# Fitting an antibody to human leukocyte cell-derived chemotaxin-2

How can an antibody cover exposed hydrophobic side chains while satisfying the charges and backbone groups beside them? This site on human leukocyte cell-derived chemotaxin-2 poses that problem, mixing methionine, valine and isoleucine with lysines and arginine across strands and loops.

Target sequence: GPWANICAGKSSNEIRTCDRHGCGQYSAQRSQRPHQGVDILCSAGSTVYAPFTGMIVGQEKPYQNKNAINNGVRISGRGFCVKMFYIKPIKYKGPIKKGEKLGTLLPLQKVYPGIQSHVHIENCDSSDPTAYL

Starting antibody Fv: VH: QVQLVQSGAEVKKPGSSVKVSCKASGYTSTYYFMSWVRQAPGQGLEYLGYIYYGDGFTNYNEKFKGRVTITADKSTSTAYMELSSLRSEDTAVYYCARNDYSLWGDYYSYVWGQGTMVTVSS VL: DVVMTQSPLSLPVTLGQPASISCRSSQSVQDLNGENHLNWFQQRPGQSPRRLIYKASNRASGVPDRFSGSGSGTDFTLKISRVEAEDVGVYYCMQDLEDLDTFGQGTKLEIK

Predicted starting complex, target first:
Amino acid sequence: GPWANICAGKSSNEIRTCDRHGCGQYSAQRSQRPHQGVDILCSAGSTVYAPFTGMIVGQEKPYQNKNAINNGVRISGRGFCVKMFYIKPIKYKGPIKKGEKLGTLLPLQKVYPGIQSHVHIENCDSSDPTAYL
Amino acid sequence: QVQLVQSGAEVKKPGSSVKVSCKASGYTSTYYFMSWVRQAPGQGLEYLGYIYYGDGFTNYNEKFKGRVTITADKSTSTAYMELSSLRSEDTAVYYCARNDYSLWGDYYSYVWGQGTMVTVSS
Amino acid sequence: DVVMTQSPLSLPVTLGQPASISCRSSQSVQDLNGENHLNWFQQRPGQSPRRLIYKASNRASGVPDRFSGSGSGTDFTLKISRVEAEDVGVYYCMQDLEDLDTFGQGTKLEIK
Repeated sequence: GPWANICAGKSSNEIRTCDRHGCGQYSAQRSQRPHQGVDILCSAGSTVYAPFTGMIVGQEKPYQNKNAINNGVRISGRGFCVKMFYIKPIKYKGPIKKGEKLGTLLPLQKVYPGIQSHVHIENCDSSDPTAYL
Repeated sequence: QVQLVQSGAEVKKPGSSVKVSCKASGYTSTYYFMSWVRQAPGQGLEYLGYIYYGDGFTNYNEKFKGRVTITADKSTSTAYMELSSLRSEDTAVYYCARNDYSLWGDYYSYVWGQGTMVTVSS
Repeated sequence: DVVMTQSPLSLPVTLGQPASISCRSSQSVQDLNGENHLNWFQQRPGQSPRRLIYKASNRASGVPDRFSGSGSGTDFTLKISRVEAEDVGVYYCMQDLEDLDTFGQGTKLEIK
């Protein structure tokens, strides 16, 4: 699809399968509502790349409570708007180009032992992003 | 070059709301952030929050506990800051400040409006 | 929140002499590419602030070369090589690396 590879060391945007904590595809079962995005396999500490050229517009946190992975960013541009979770970003505002370093992946297994480590990416309107991968 | 012109001074009673406008002229880009900053008499600068014009995303200083709302009207190049449930300690000059980022990341401006005095007294 | 601490808070200076203002952040304002997201603003009496320095050491357009910025990570300095009468005012550092900008307390520069 039109998005760059998101994770360093991967040949494609490979979607998390299923593990003890759930499945990674769009609309997979979750406790309160279906999965709002897609989980892209990525090891803790790996470099995460911007999927498209745009503006980093601010911080997006997946949780209300503090934990080791509660961080992420919103990126908007070129007809796309996404939230990307579990990332320590290089910055919270400013331009970024497709394929440039966005940040590093936070240690998901510290919060969810046994989870397949990943970046969560979702469209800002919660529509299915799978076709862009 | 961008110039920012703010609405005029306001005198308000405690418990009411104020809405300050900030109109940009001389530059019509939608790829910028508008910040709001206040300064109580004799005090330093205190950041309230920002809006990104491209998609309307906002983020606010937690200190204001949901009392602040920042909006923008792209058609008039005007941003607004509304502060509700006013108290005497909200008496301050309120500034808008515009951060332009180029998509190239290097050539941007940081421009302030002239300020709007908001006085809260009974 | 990133706390920005300025020193001194009051700076009387003899006309024509140098001035130096320190700014320290509670956490690094250097990004992963090595850029320091530290700004200096000048506020003359009765006026809006204006930017003097961005990214720690770059002078904004129209700012005289007697103003210079230096530092990295958590420790930054603004210097004025020879203070002039129009330099009277309050100087603020500000970080814009994190999602919300934060300002130092300000340093009031006066001619003695």

H: and L: mark the antibody's heavy and light chains, and unprefixed residues belong to the target. Numbering is sequential along each chain, following no antibody scheme. All structures and binding outcomes here are computed, with no experimental measurements behind them. Each variant is made from and compared with the incumbent, the best design so far.

## 1. H:Tyr50 and H:Phe57

What happens in CDR-H2 with aspartate in place of H:Tyr50 and threonine in place of H:Phe57?

Prediction: The modelled interaction gets far weaker. H:Tyr50 ordinarily hydrogen-bonds to the Val57 backbone and rests against Lys93, while H:Phe57 covers Val57, Gly58 and Arg74. The variant cannot be placed reliably, plausibly because two small polar groups cannot replace that aromatic surface.

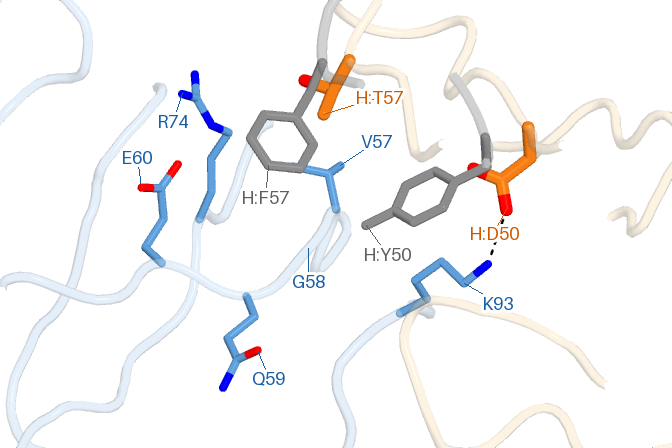
Aspartate at H:50 and threonine at H:57 near Val57, Arg74 and Lys93, with old side chains gray, new ones orange and target residues blue. Only one of the repeated predictions is pictured each time, with dashes for its possible hydrogen bonds; some don't hold up in repeat predictions, and the text doesn't count them.

## 2. H:Tyr52 and H:Phe57

What about phenylalanine in place of H:Tyr52 and tyrosine in place of H:Phe57?

Prediction: This pair is expected to help slightly, and the variant becomes the incumbent. H:Phe52 still touches Met55 and Val57. H:Tyr57 keeps the old ring's contacts and adds a hydrogen bond to the Gln59 backbone, which may outweigh a lost backbone hydrogen bond from L:Asp99 to Lys93.

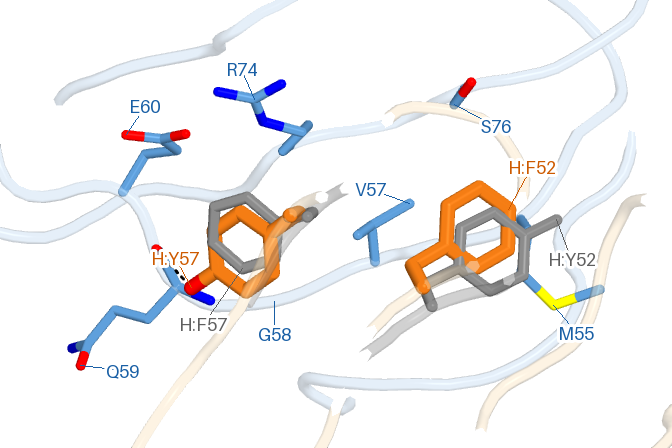
Phenylalanine at H:52 and tyrosine at H:57, with Met55, Val57, Gln59 and Arg74.

## 3. H:Trp104 and L:His37

How does tyrosine fare in place of both H:Trp104 and L:His37?

Prediction: Modelled binding weakens slightly, so neither is kept. H:Tyr104 trades a glancing contact with Lys97 for packing and a hydrogen bond at Arg78, while L:Tyr37 meets Lys91 as histidine does. Further contacts appear elsewhere, leaving the decline unexplained.

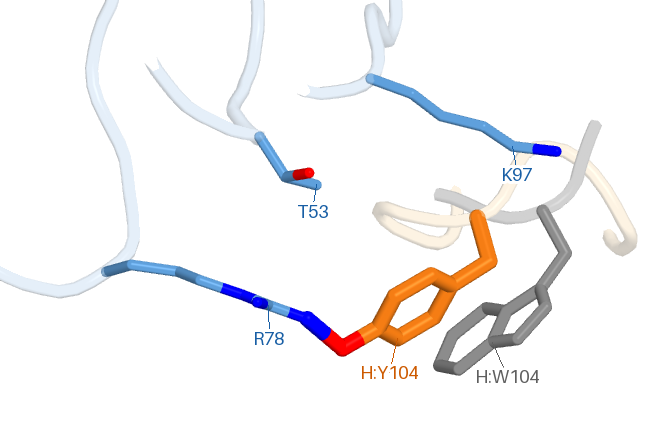
Tyrosine in place of H:Trp104, with Thr53, Arg78 and Lys97.

## 4. H:Tyr101

Does phenylalanine in place of H:Tyr101 make a difference?

Prediction: Computed binding is about the same, and the incumbent stays. Either ring in this CDR-H3 position lies against Met55, Gly94 and Pro95, suggesting that the hydroxyl contributes little.

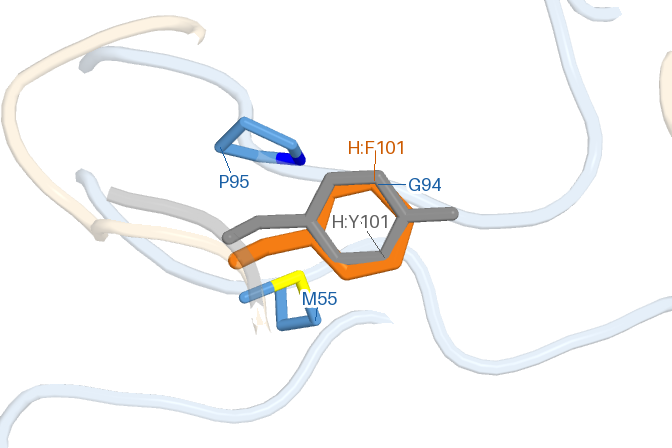
Phenylalanine in place of H:Tyr101, with Met55, Gly94 and Pro95.

## 5. H:Tyr57

What follows from leucine in place of H:Tyr57?

Prediction: This substitution alone is expected to hurt greatly. Tyrosine spans Val57, Gly58 and Arg74 and bonds to the Gln59 backbone, whereas leucine yields no dependable binding geometry. Since phenylalanine also serves here, a flat ring probably fits over the glycine better than a branched chain.

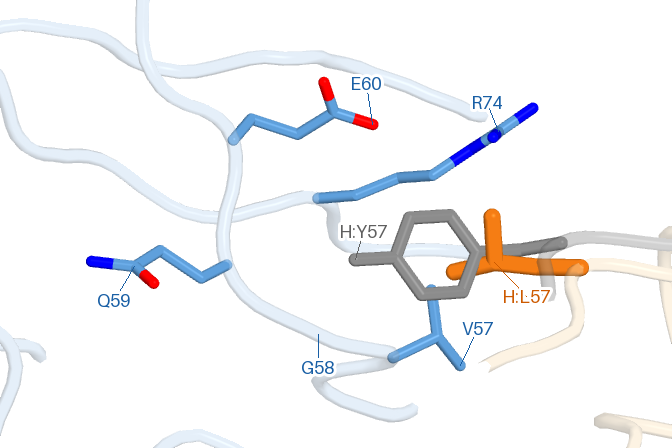
Leucine in place of H:Tyr57, with Val57, Gly58, Gln59 and Arg74.

## 6. H:Tyr50, H:Tyr57 and L:Leu32

What comes of glutamate in place of H:Tyr50, arginine in place of H:Tyr57 and glutamine in place of L:Leu32?

Prediction: The modelled interaction gets weaker. H:Glu50 forms a salt bridge with Lys93 but gives up the Val57 backbone bond. H:Arg57 retains tyrosine's packing and bonds to the Val57 and Gln59 backbones, yet brings positive charge close to Arg74. L:Gln32 keeps Ile90 and adds a hydrogen bond to Lys101. Repulsion and the missing rings may outweigh these gains.

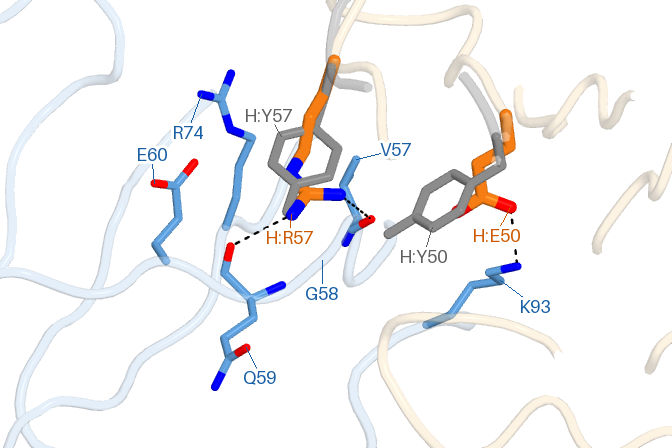
Glutamate at H:50 and arginine at H:57, with Val57, Gln59, Arg74 and Lys93.

## 7. L:Leu32, L:His37 and L:Leu97

How does the design respond to glycine in place of L:Leu32, tyrosine in place of L:His37 and valine in place of L:Leu97?

Prediction: Modelled binding gets slightly stronger, and all three carry forward. L:Gly32 surrenders most of leucine's contact with Ile90, but L:Tyr37 adds a hydrogen bond to Lys91. Where L:Leu97 leans on Lys91, valine makes a backbone-to-backbone hydrogen bond with Tyr92. The light chain may sit better along this target loop, though no single substitution can take the credit.

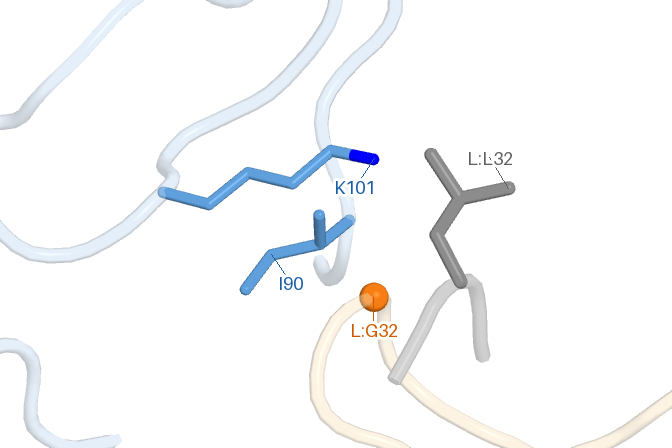
Glycine in place of L:Leu32, with Ile90 and Lys101.

## 8. L:Asp99

What does asparagine in place of L:Asp99 do in CDR-L3?

Prediction: It is expected to help, and joins the incumbent. Aspartate at this stage touches only Tyr92, while asparagine also contacts and hydrogen-bonds to Gln59. Next door, L:Glu98 gains a salt bridge with Lys88, although H:Trp104 loses its packing against Lys97. A neutral amide may be easier to bury than a carboxylate lacking a positive partner.

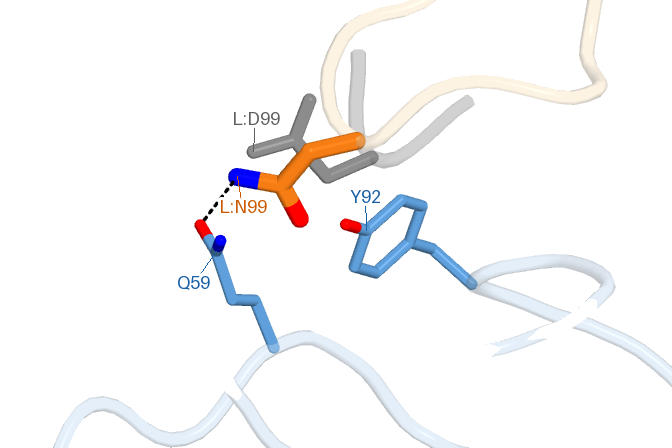
Asparagine in place of L:Asp99, with Gln59 and Tyr92.

## 9. H:Phe33, H:Asp55 and L:Glu98

What about aspartate in place of H:Phe33, tyrosine in place of H:Asp55 and leucine in place of L:Glu98?

Prediction: Computed binding is far weaker, with no trustworthy arrangement of the complex. The variant removes the ring that meets Met55, Val57 and Lys93, along with the acids paired with Arg74 and Lys88. Any of these losses could be responsible.

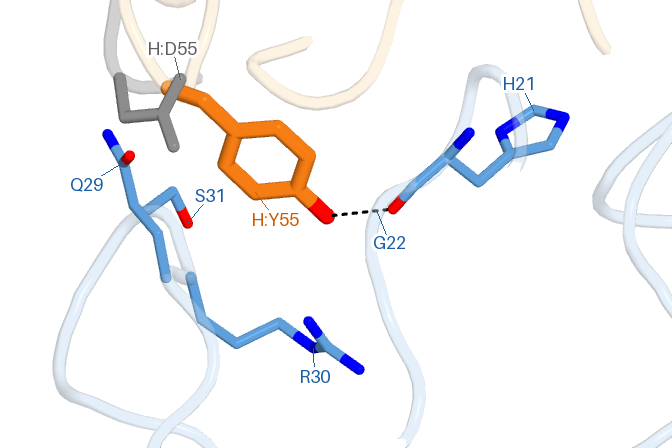
Tyrosine in place of H:Asp55, with the old binder overlaid on the new pose near His21, Gln29 and Arg30.

## 10. L:Asp31 and L:Asn99

How do serine in place of L:Asp31 and tyrosine in place of L:Asn99 fare?

Prediction: The modelled interaction holds roughly steady, and neither is adopted. L:Ser31 has less contact with Ile90, which L:Asn33 now meets. L:Tyr99 stays against Gln59 and Tyr92 without asparagine's hydrogen bond, suggesting that bond is dispensable. The bonds from L:Tyr37 and L:Val97 also disappear, at no evident net cost.

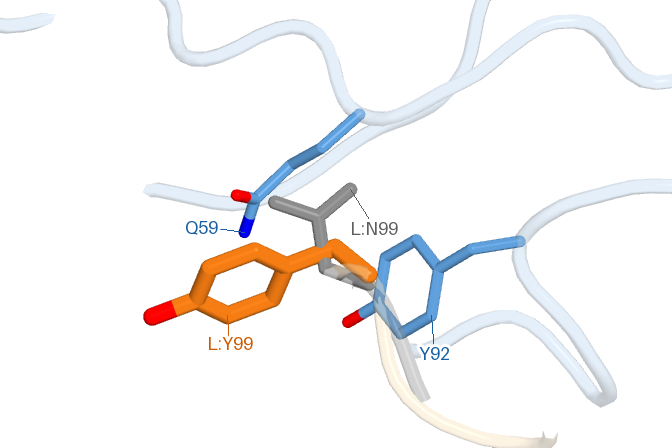
Tyrosine in place of L:Asn99, with Gln59 and Tyr92.

## 11. H:Phe52 and L:Asn99

What results from tyrosine in place of H:Phe52 and serine in place of L:Asn99?

Prediction: Little change in binding is expected, so the incumbent remains. H:Tyr52 keeps Met55 and Val57, and L:Ser99 reproduces asparagine's contacts with Gln59 and Tyr92. Such different neutral residues at L:99 giving similar results suggests that shedding the charge matters more than shape.

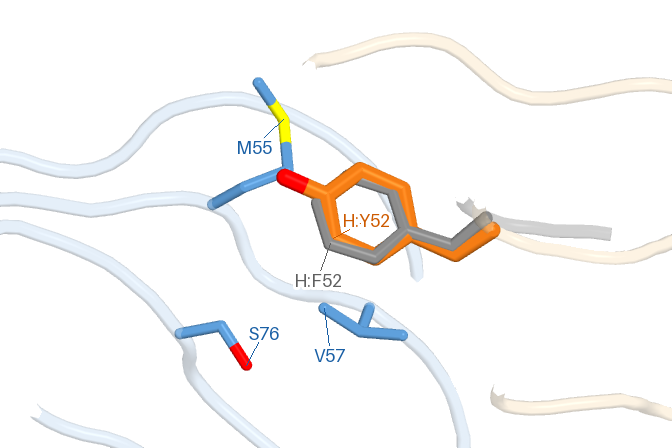
Tyrosine in place of H:Phe52, with Met55, Val57 and Ser76.

## 12. L:Gly32

What is the effect of tryptophan in place of L:Gly32 in CDR-L1?

Prediction: It is expected to hurt. Glycine only grazes Ile90 and Lys101, whereas tryptophan settles against Lys101. Despite new hydrogen bonds elsewhere, those from L:Tyr37 to Lys91 and L:Val97 to Tyr92 vanish. Variant 10 tolerates those same losses, so the cost may lie in accommodating the bulky ring.

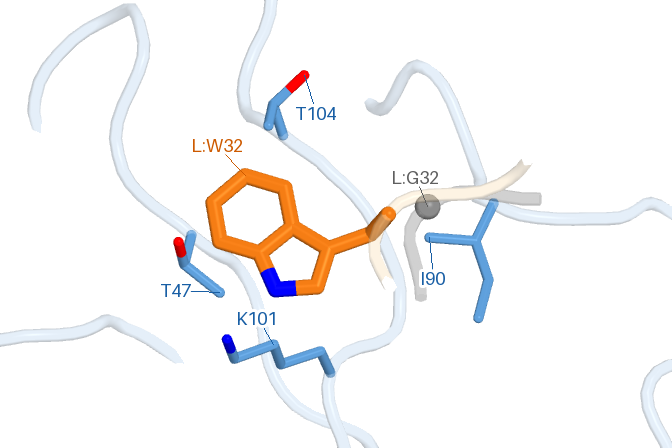
Tryptophan in place of L:Gly32, with Ile90, Lys101 and Thr104.

## 13. H:Phe33, H:Ser102 and L:Glu98

What happens with leucine in place of H:Phe33, methionine in place of H:Ser102 and glutamine in place of L:Glu98?

Prediction: The modelled interaction weakens sharply. H:Leu33 reaches Met55 and Lys93 but misses Val57, and neutral L:Gln98 cannot keep the Lys88 salt bridge. H:Met102 lies against Gly54 and Met55, where serine offers little contact, but apparently cannot compensate.

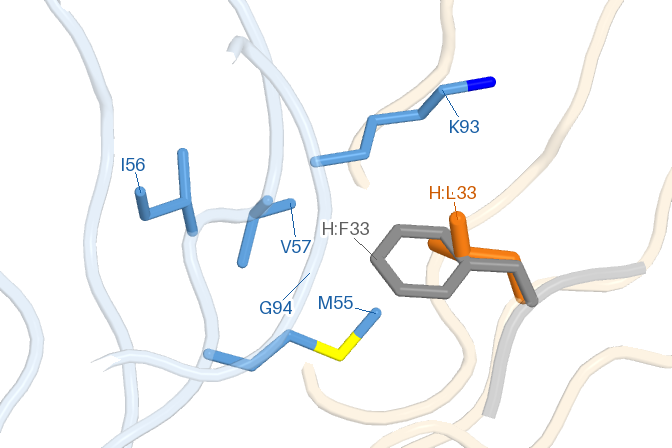
Leucine in place of H:Phe33, with Met55, Val57 and Lys93.

## 14. H:Asp55, L:Asp31 and L:Glu98

How about isoleucine in place of H:Asp55, glutamine in place of L:Asp31 and leucine in place of L:Glu98?

Prediction: Together they are expected to hurt badly. H:Ile55 exchanges the Arg74 salt bridge for contact with Val57, and L:Leu98 forfeits the bridge to Lys88. L:Gln31 shifts from Ile90 to hydrogen-bond with Lys91, which L:Tyr37 releases. Removing acids probably suits this basic surface poorly.

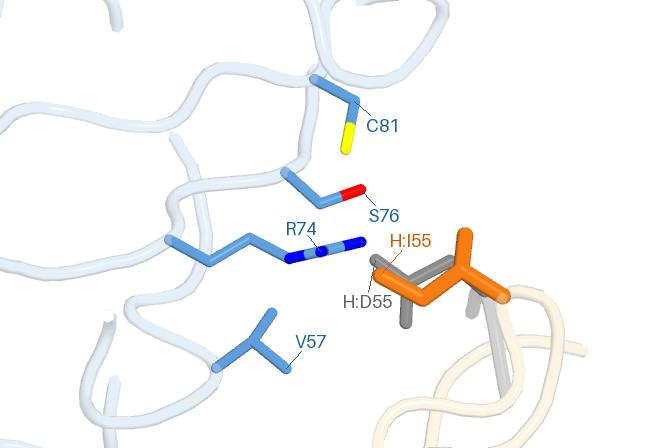
Isoleucine in place of H:Asp55, with Val57, Arg74, Ser76 and Cys81.

## 15. H:Phe33, H:Leu103 and L:Glu98

What follows from isoleucine in place of H:Phe33, serine in place of H:Leu103 and proline in place of L:Glu98?

Prediction: Much weaker binding is computed, and the incumbent stands. H:Ile33 loses Val57, L:Pro98 loses Lys88, and L:Asn99 no longer bonds to Gln59. H:Ser103 swaps contact with Gly54 for a hydrogen bond to Arg78. As in variant 13, the missing ring and acid are likely causes, but their effects cannot be separated.

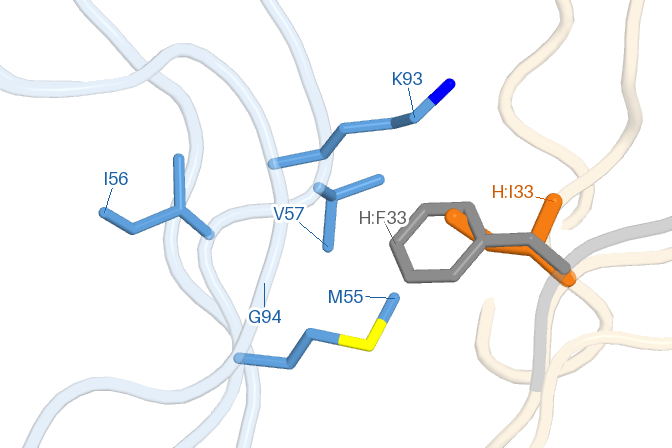
Isoleucine in place of H:Phe33, with Met55, Val57 and Lys93.

## What does this target want from a binder?

The best design is variant 8, predicted to bind far more strongly than the start. It accumulates H:Phe52, H:Tyr57, L:Gly32, L:Tyr37, L:Val97 and L:Asn99.

Final sequence: VH: QVQLVQSGAEVKKPGSSVKVSCKASGYTSTYYFMSWVRQAPGQGLEYLGYIFYGDGYTNYNEKFKGRVTITADKSTSTAYMELSSLRSEDTAVYYCARNDYSLWGDYYSYVWGQGTMVTVSS VL: DVVMTQSPLSLPVTLGQPASISCRSSQSVQDGNGENYLNWFQQRPGQSPRRLIYKASNRASGVPDRFSGSGSGTDFTLKISRVEAEDVGVYYCMQDVENLDTFGQGTKLEIK

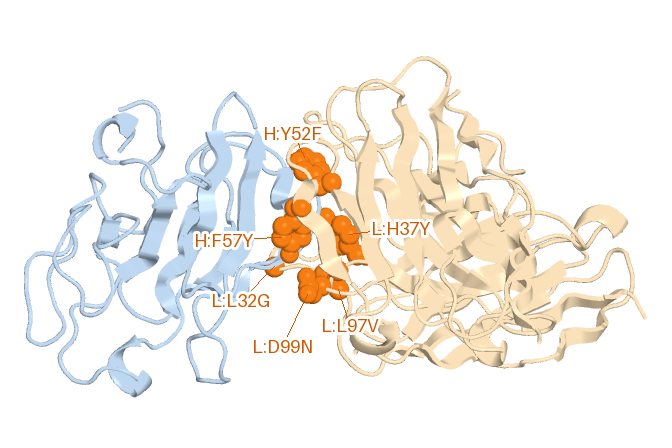
The final complex, with the target pale blue, the binder pale orange and side chains differing from the start as orange spheres.

The predictions favor heavy-chain aromatic rings over the strand from Met55 to Gln59. The clearest case is H:57, where tyrosine supplies both packing and a backbone hydrogen bond. H:Phe33 and H:Tyr50 also appear worth keeping, though they change only alongside other residues. Either phenylalanine or tyrosine serves at H:52 and H:101.

Around these rings, the models favor acids with positive partners: H:Asp55 with Arg74 and L:Glu98 with Lys88, again judging from combined substitutions. L:Asp101 pairs with Lys93 but is never varied. Near Gln59 and Tyr92, L:99 is better neutral, and the set of L:Gly32, L:Tyr37 and L:Val97 offers a slight predicted advantage along the Ile90 to Tyr92 loop.

The predictions argue against replacing the central rings with aliphatic or small polar side chains, stripping paired acids, putting tryptophan at L:32 and, more tentatively, placing positive charge beside Arg74. Extra contacts elsewhere do not rescue any of these changes in the models.